# Side-chain changes in a nanobody against a YlxR family protein

The target is a YlxR family protein from Chloroflexota.

Target sequence: MSPKKKHRPQRTCIACREVKDKQALLRIVRTSEQRIVVDETGKAQGRGAYLCKQVACWQKALDRGIIGRALKAPLTDQDAEALRQYASEIL

Starting nanobody, numbered sequentially along its chain: QVQLQESGGGLVQAGGSLRLSCAASGNIDSDDIMGWYRQAPGKEREFVAAIDSGGFTDYADSVKGRFTISRDNAKNTVYLQMNSLKPEDTAVYYCASFQSGYWGQGTQVTVSS

Co-folded model of the target and the binder:
């Protein structure tokens, strides 16, 4: 048995920089259409980044341009609004 | 197989400098946000510095003005220049890729008084 065989991959929240199990984070993804959306299944194709399931991390990421830099795409006003609505309603 | 390998650790007197390197191998995306974390004995791992693909940097308050993170995308390598080292900086330093989730095995930095 390898003690390095991890069954729980970890990722880092791009807002607060804390390291958590991947399942404790929400993935956002840049689609082939260059839209930035929440990837609730974790299986969407495209460049992804991770955020805590906490409104404060989402607000920081949206307010400070972190998402666009992490996904190498401009965060349009439409996509930003949808992400803010997701954070307010689902988190 | 993507791997991160740290190097450059060692023993240094307080006030000294070290430069850490983190070489990425395999199919790691050179556009990933890269960071340094450290862990001292008996303490939790803590954030030190990060750099995104566009060169935007972020630092823990405890290292601002003393440490500089940089990257060389052609070599797929990230650096941490550590100046004015203090005994409190003694730790194992780890390199991490934020979006792909890879970690190095760490390099020991020991700062003697």
């Amino acid at each position: 048995m390898s003690p390095k065989k991890k069954h729980r991959p970890q990722r880092t929240c791009i807002a607060c920089r804390e390291v958590k199990d991947k399942q404790a984070l929400l993935r956002i993804v840049r689609t082939s259409e260059q839209r930035i959306v929440v990837d609730e299944t974790g299986k969407a194709q495209g460049r992804g980044a991770y955020l805590c399931k906490q409104v404060a991390c989402w607000q920081k990421a949206l307010d400070r341009g972190i998402i666009g830099r992490a996904l190498k795409a401009p965060l349009t006003d439409q996509d930003a609004e949808a992400l803010r609505q997701y954070a307010s309603e689902i988190l | 197989q993507v791997q991160l390998q740290e190097s450059g650790g060692g023993l240094v007197q307080a006030g000294g400098s070290l430069r850490l390197s983190c070489a990425a191998s395999g199919n790691i995306d050179s556009d990933d946000i890269m960071g340094w974390y450290r862990q001292a004995p008996g303490k939790e791992r803590e954030f030190v510095a990060a750099i995104d693909s566009g060169g935007f940097t972020d630092y823990a308050d405890s290292v601002k003005g003393r440490f500089t993170i940089s990257r060389d995308n052609a070599k797929n390598t990230v650096y941490l220049q550590m100046n004015s080292l203090k005994p409190e900086d003694t730790a194992v330093y780890y390199c991490a890729s934020f979006q792909s989730g890879y970690w190095g095995q760490g390099t020991q930095v020991t700062v003697s008084s």

The structures here are computed, not measured, so every effect on binding is a prediction.

## Variant 1: positions 52, 59 and 98

The binder takes glycine in place of Asp52 and tryptophan in place of Tyr59, both in CDR2, and tyrosine in place of Phe98 in CDR3. On the target, Asp52 forms a salt bridge with Arg69, Tyr59 grazes Arg17, and Phe98 rests against Thr12.

Modeling suggests that the binder loses affinity. Both new aromatics keep their predecessors' contacts, but Gly52 has no steady partner. The missing salt bridge is a plausible cause, though the changes are not separated.

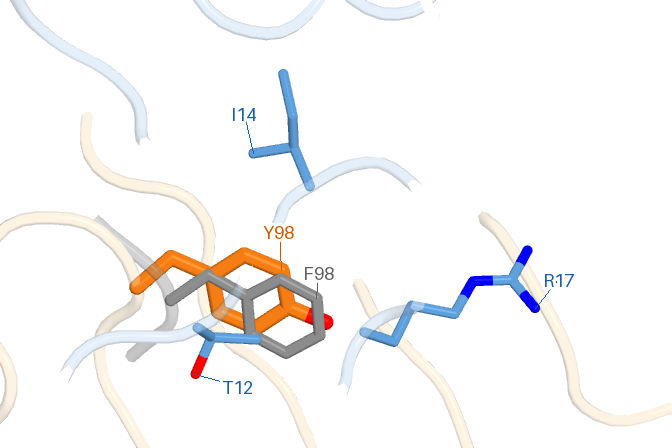
Tyrosine (orange) in place of Phe98 (gray), with the target's Thr12, Ile14 and Arg17 in blue. Here and below, any dashes link polar atoms that lie close in one sampled model; the text counts only contacts that most of the models share.

## Variant 2: positions 31, 52 and 53

This variant has leucine in place of both Asp31 (CDR1) and Asp52, and isoleucine in place of Ser53 (CDR2). Asp31 pairs with the target's Lys72 and hydrogen-bonds through its backbone to Arg47. Asp52 pairs with Arg69, and Ser53 brushes Lys72.

In this binder, the changes sharply reduce predicted binding. No reliable complex emerges. Removing two negative charges beside basic target residues may be too much at once.

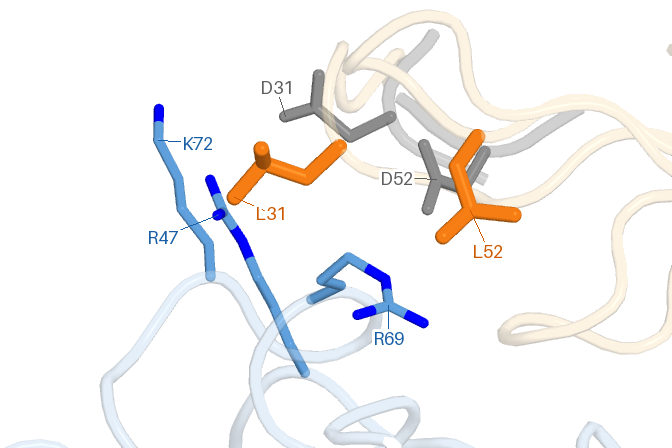
Leucine in place of Asp31 and Asp52, with the target's Arg47, Arg69 and Lys72.

## Variant 3: position 101

CDR3 takes phenylalanine in place of Gly101, which lightly touches the target's Gln10 and Arg11.

The Phe101 form is predicted to grip far less tightly. The ring lies against the target's Gln10, Arg11 and Val19, but the binder's Gln99 loses its backbone hydrogen bond to Arg11. The added bulk probably disturbs the loop.

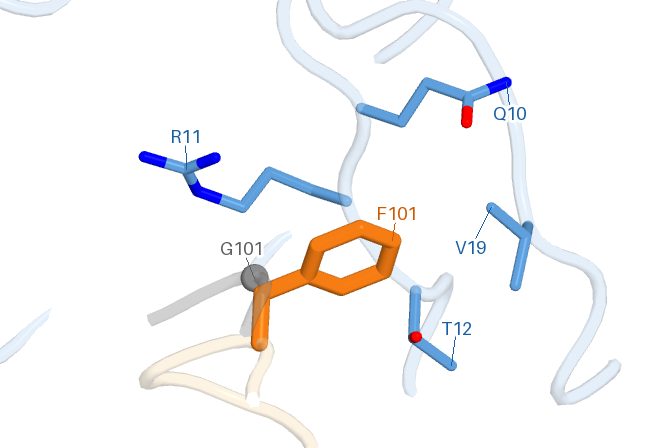
Phenylalanine in place of Gly101, with the target's Gln10, Arg11, Thr12 and Val19.

## Variant 4: positions 29, 56 and 101

The binder takes serine in place of Asp29 (CDR1), histidine in place of Phe56 (CDR2) and serine in place of Gly101. These residues respectively pair with the target's Arg47, lean on Arg69, and skim Gln10 and Arg11.

Introduced into the running best, the changes produce a large computed loss in binding. The binder's placement becomes uncertain, and no single change can be blamed.

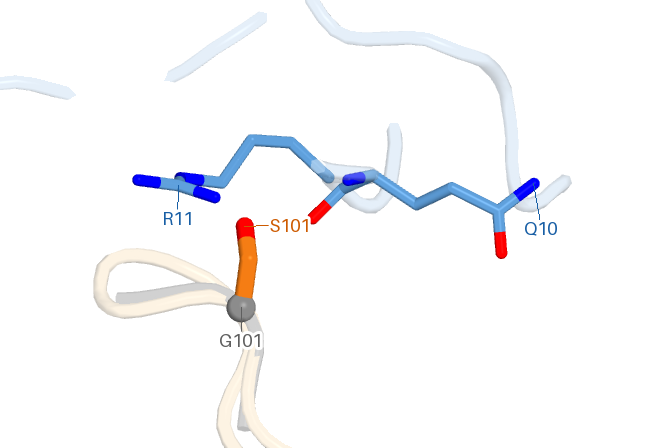
Serine in place of Gly101, laid onto the earlier design's pose, with the target's Gln10 and Arg11.

## Variant 5: position 58

CDR2 takes tryptophan in place of Asp58, which lies against the target's Arg17 and forms a salt bridge with it.

When this change is introduced, predicted binding declines steeply. There is no dependable model of the complex. Tryptophan can stack on arginine, but this site seems to need a small, charged partner.

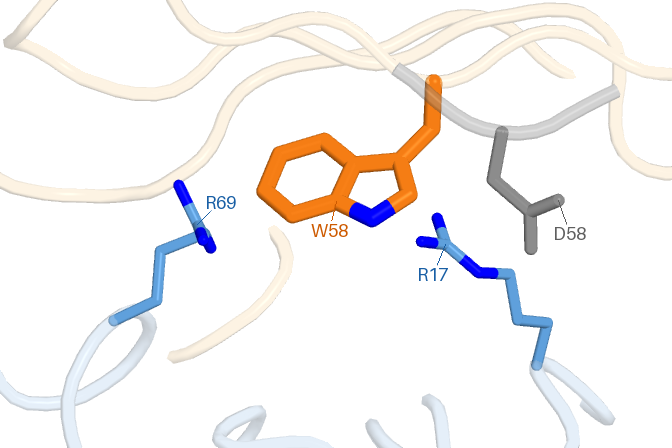
Tryptophan in place of Asp58, with the target's Arg17 and Arg69.

## Variant 6: positions 59, 98 and 99

The changes are lysine in place of Tyr59, glycine in place of Phe98 and histidine in place of Gln99. Tyr59 grazes the target's Arg17, and Phe98 covers Thr12. Gln99, in CDR3, touches Ala49 and hydrogen-bonds to Arg11 and the backbones of Gly48 and Ala70.

Modeling suggests that the binder loses much of its affinity. It finds no convincing position. Losing both the ring and the amide from CDR3 could explain this, as could a positive charge near Arg17.

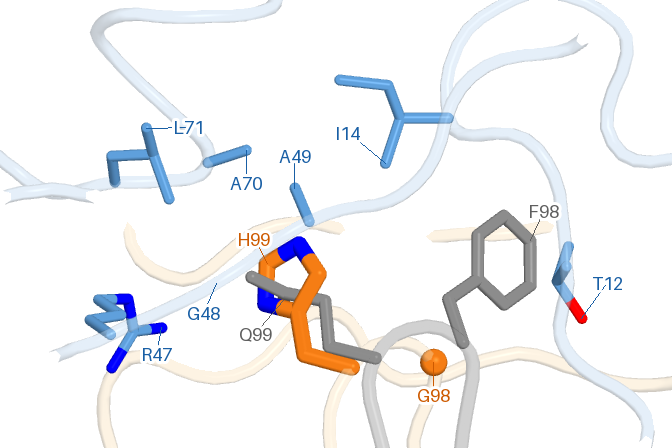
Histidine in place of Gln99 and glycine in place of Phe98, with target residues including Thr12, Gly48, Ala49 and Ala70.

## Variant 7: position 56

The binder takes histidine in place of Phe56, whose ring leans on the target's Arg69.

This change boosts predicted binding and joins the running best. His56 also leans on Arg69, so the contacts do not explain the gain, though a more polar ring may suit this charged neighbor. The loss in variant 4 therefore probably involves its serines.

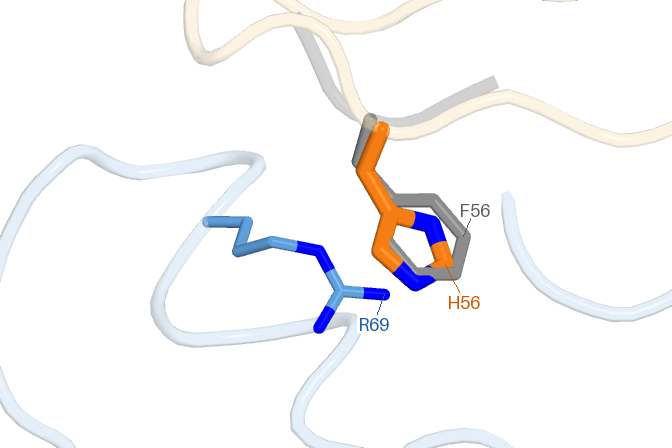
Histidine in place of Phe56, with the target's Arg69.

## Variant 8: position 32

CDR1 takes asparagine in place of Asp32, which forms a salt bridge with the target's Arg47.

The Asn32 form is expected to grip much less tightly. The complex cannot be modeled with confidence. Asparagine keeps nearly the same shape, so the negative charge is probably what matters.

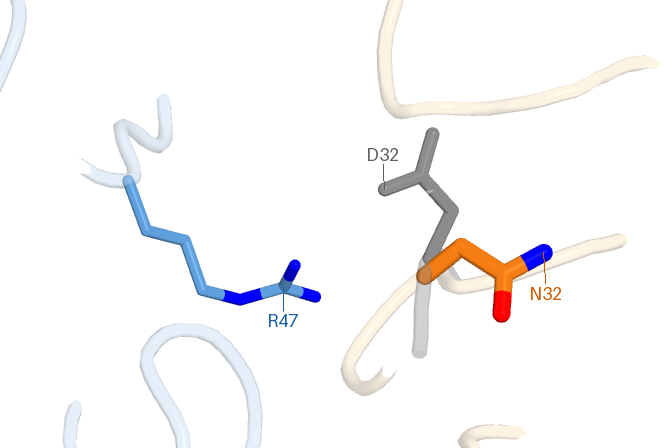
Asparagine in place of Asp32, laid onto the earlier design's pose, with the target's Arg47.

## Variant 9: position 100

CDR3 takes glycine in place of Ser100, which only brushes the target's Arg11.

Introduced into the running best, this change produces a large predicted loss in binding. No clear arrangement emerges. So faint a contact hardly explains this, but a second glycine beside Gly101 may make the loop too flexible.

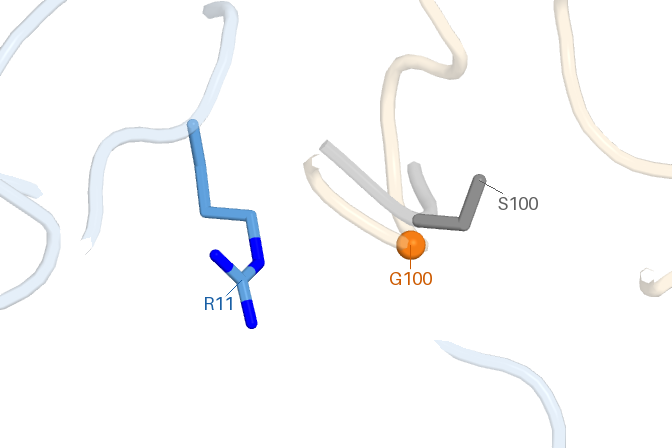
Glycine in place of Ser100, with the target's Arg11.

## Variant 10: positions 31, 32 and 101

The binder takes glutamate in place of Asp31, leucine in place of Asp32 and serine in place of Gly101. Asp31 contacts the target's Lys72 and Arg47, Asp32 pairs with Arg47, and Gly101 skims Gln10 and Arg11.

When these changes are introduced, computed binding falls sharply. The binder's position is unresolved. Given variant 8, removing the charge at 32 could suffice, although the other changes may contribute.

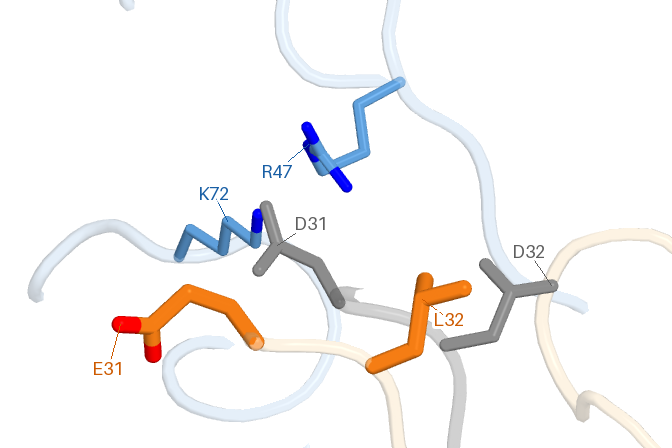
Glutamate in place of Asp31 and leucine in place of Asp32, with the target's Arg47 and Lys72.

## Variant 11: position 52

The change is glutamine in place of Asp52, which sits against the target's Arg69 in a salt bridge.

Modeling suggests a large drop in affinity, with no trustworthy complex. Glutamine is neutral and longer. The loss of charge fits the earlier glycine and leucine variants, and extra length may add to the cost.

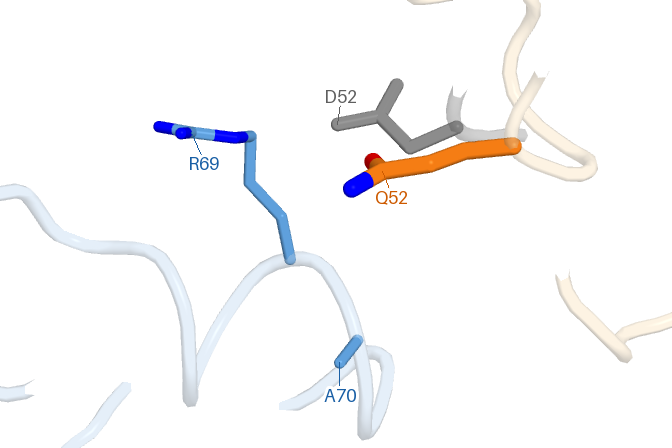
Glutamine in place of Asp52, with the target's Arg69 and Ala70.

## Variant 12: positions 29, 53 and 100

The binder takes glutamate in place of Asp29, alanine in place of Ser53 and valine in place of Ser100. Asp29 pairs with the target's Arg47, Ser53 grazes Arg69 and Lys72, and Ser100 brushes Arg11.

Together, the changes greatly reduce predicted binding. Glu29 keeps the salt bridge, Val100 hydrogen-bonds to Arg11 through its backbone, and Ala53 has no steady contact. The binder also shifts, pulling its Ile33 off the target's Ile14, which may outweigh the new bond.

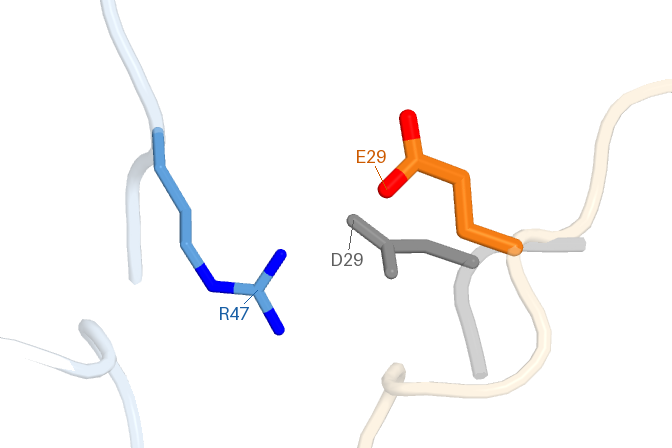
Glutamate in place of Asp29, with the target's Arg47.

## Variant 13: position 98

The change is asparagine in place of Phe98, which in the running best rests on the target's Thr12 and Arg17.

The Asn98 form is predicted to grip far less tightly. Asn98 hydrogen-bonds to Thr12, which the binder's Tyr37 and Trp103 now also reach. However, Ile33 leaves the target's Ile14, Tyr37 loses its bond to the Arg17 backbone, and Asp52 loses its salt bridge to Arg69. The ring's bulk apparently supports the surrounding interface.

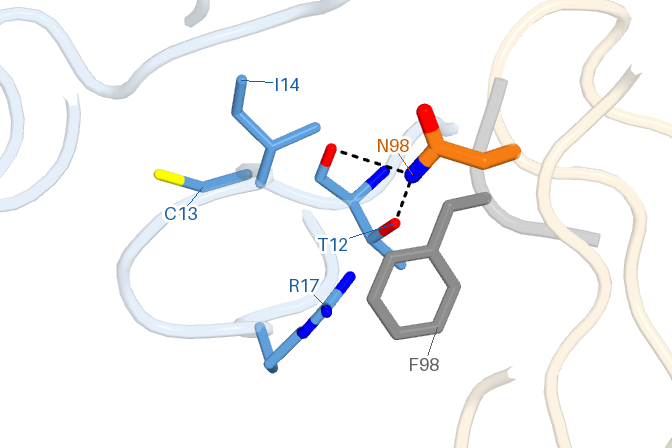
Asparagine in place of Phe98, with the target's Thr12, Cys13, Ile14 and Arg17.

## Variant 14: position 101

The binder takes histidine in place of Gly101, which skims the target's Gln10 and Arg11.

Introduced into the running best, this change produces a large computed loss in binding. The model settles on no reliable placement. With phenylalanine and both serine-containing variants also losing, this spot may need glycine's small size or backbone freedom.

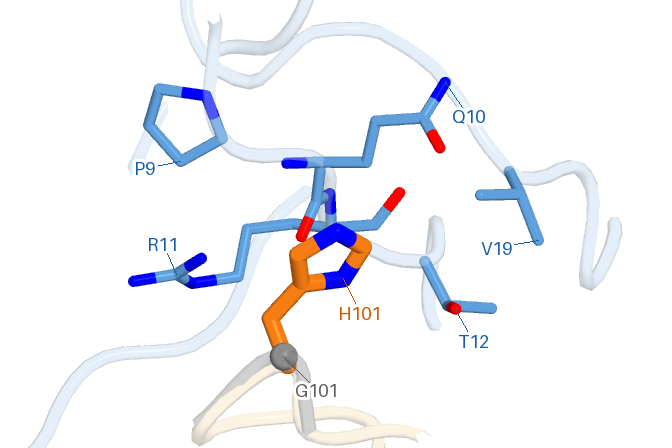
Histidine in place of Gly101, laid onto the earlier design's pose, with target residues including Gln10, Arg11 and Val19.

## Variant 15: position 99

The change is tyrosine in place of Gln99, which touches the target's Ala49 and hydrogen-bonds to Arg11 and the backbones of Gly48 and Ala70.

When this change is introduced, predicted binding declines steeply. The bound arrangement is left uncertain. A rigid ring, as with histidine earlier, probably cannot reproduce the bonds of a slender amide.

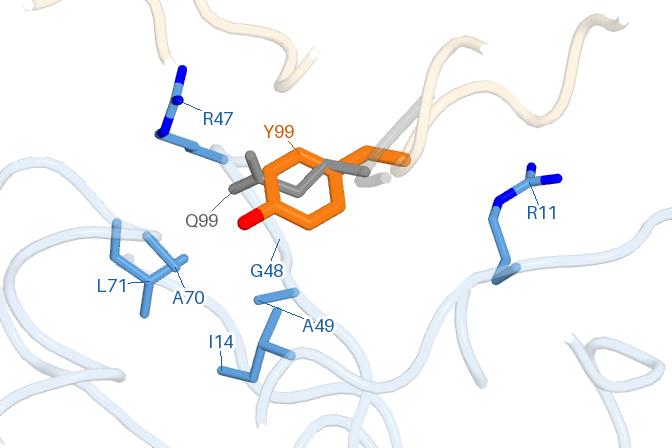
Tyrosine in place of Gln99, with target residues including Arg11, Gly48, Ala49 and Ala70.

## Variant 16: positions 29, 31 and 100

The binder takes glutamate in place of Asp29, tyrosine in place of Asp31 and aspartate in place of Ser100. Asp29 pairs with the target's Arg47, Asp31 pairs with Lys72 and hydrogen-bonds to Arg47, and Ser100 brushes Arg11.

Modeling suggests that the binder gains affinity, and these changes carry forward. Tyr31 lies against Arg47 and Lys72, while Glu29 and Asp100 only graze Arg47 and Arg11, respectively. The binder's Phe98 gains a backbone-to-backbone hydrogen bond with the target's Thr12. An aromatic face against basic side chains may repay the lost salt bridges, but no change is isolated.

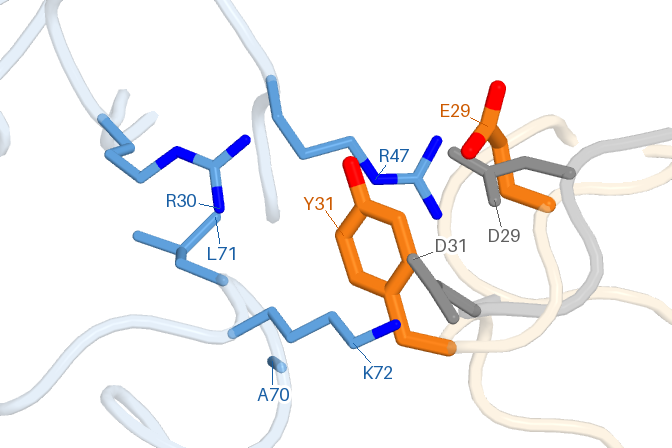
Tyrosine in place of Asp31 and glutamate in place of Asp29, with target residues including Arg47 and Lys72.

## The resulting design

The best design overall is variant 16, carrying Glu29, Tyr31, His56 and Asp100. Its interface is modeled confidently, and it is predicted to bind far better than the start.

Final sequence: QVQLQESGGGLVQAGGSLRLSCAASGNIESYDIMGWYRQAPGKEREFVAAIDSGGHTDYADSVKGRFTISRDNAKNTVYLQMNSLKPEDTAVYYCASFQDGYWGQGTQVTVSS

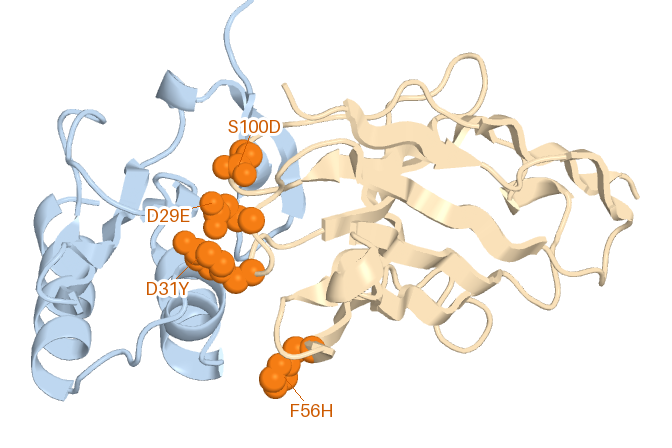
The whole final complex, with the target pale blue, the binder pale orange and the changed side chains as orange spheres.

## What the target wants

The predictions favor aspartates at binder positions 32, 52 and 58, facing the target's Arg47, Arg69 and Arg17. In CDR3 they favor a phenylalanine ring at 98 over Thr12, glutamine at 99 to reach the target's backbone, and glycine at 101. Histidine is preferred to phenylalanine at 56, while Tyr31 is supported only together with Glu29 and Asp100.

The binder's Ile33 supplies nonpolar contact with the target's Ile14 and Ala70, and framework residues Tyr37, Phe47 and Trp103 cover Arg17 and Val19, although none was varied.

The predictions argue against neutralizing the three aspartates, shrinking 98, or putting a ring at 99 or 101 or glycine at 100. New contacts are a poor bargain when they displace established ones.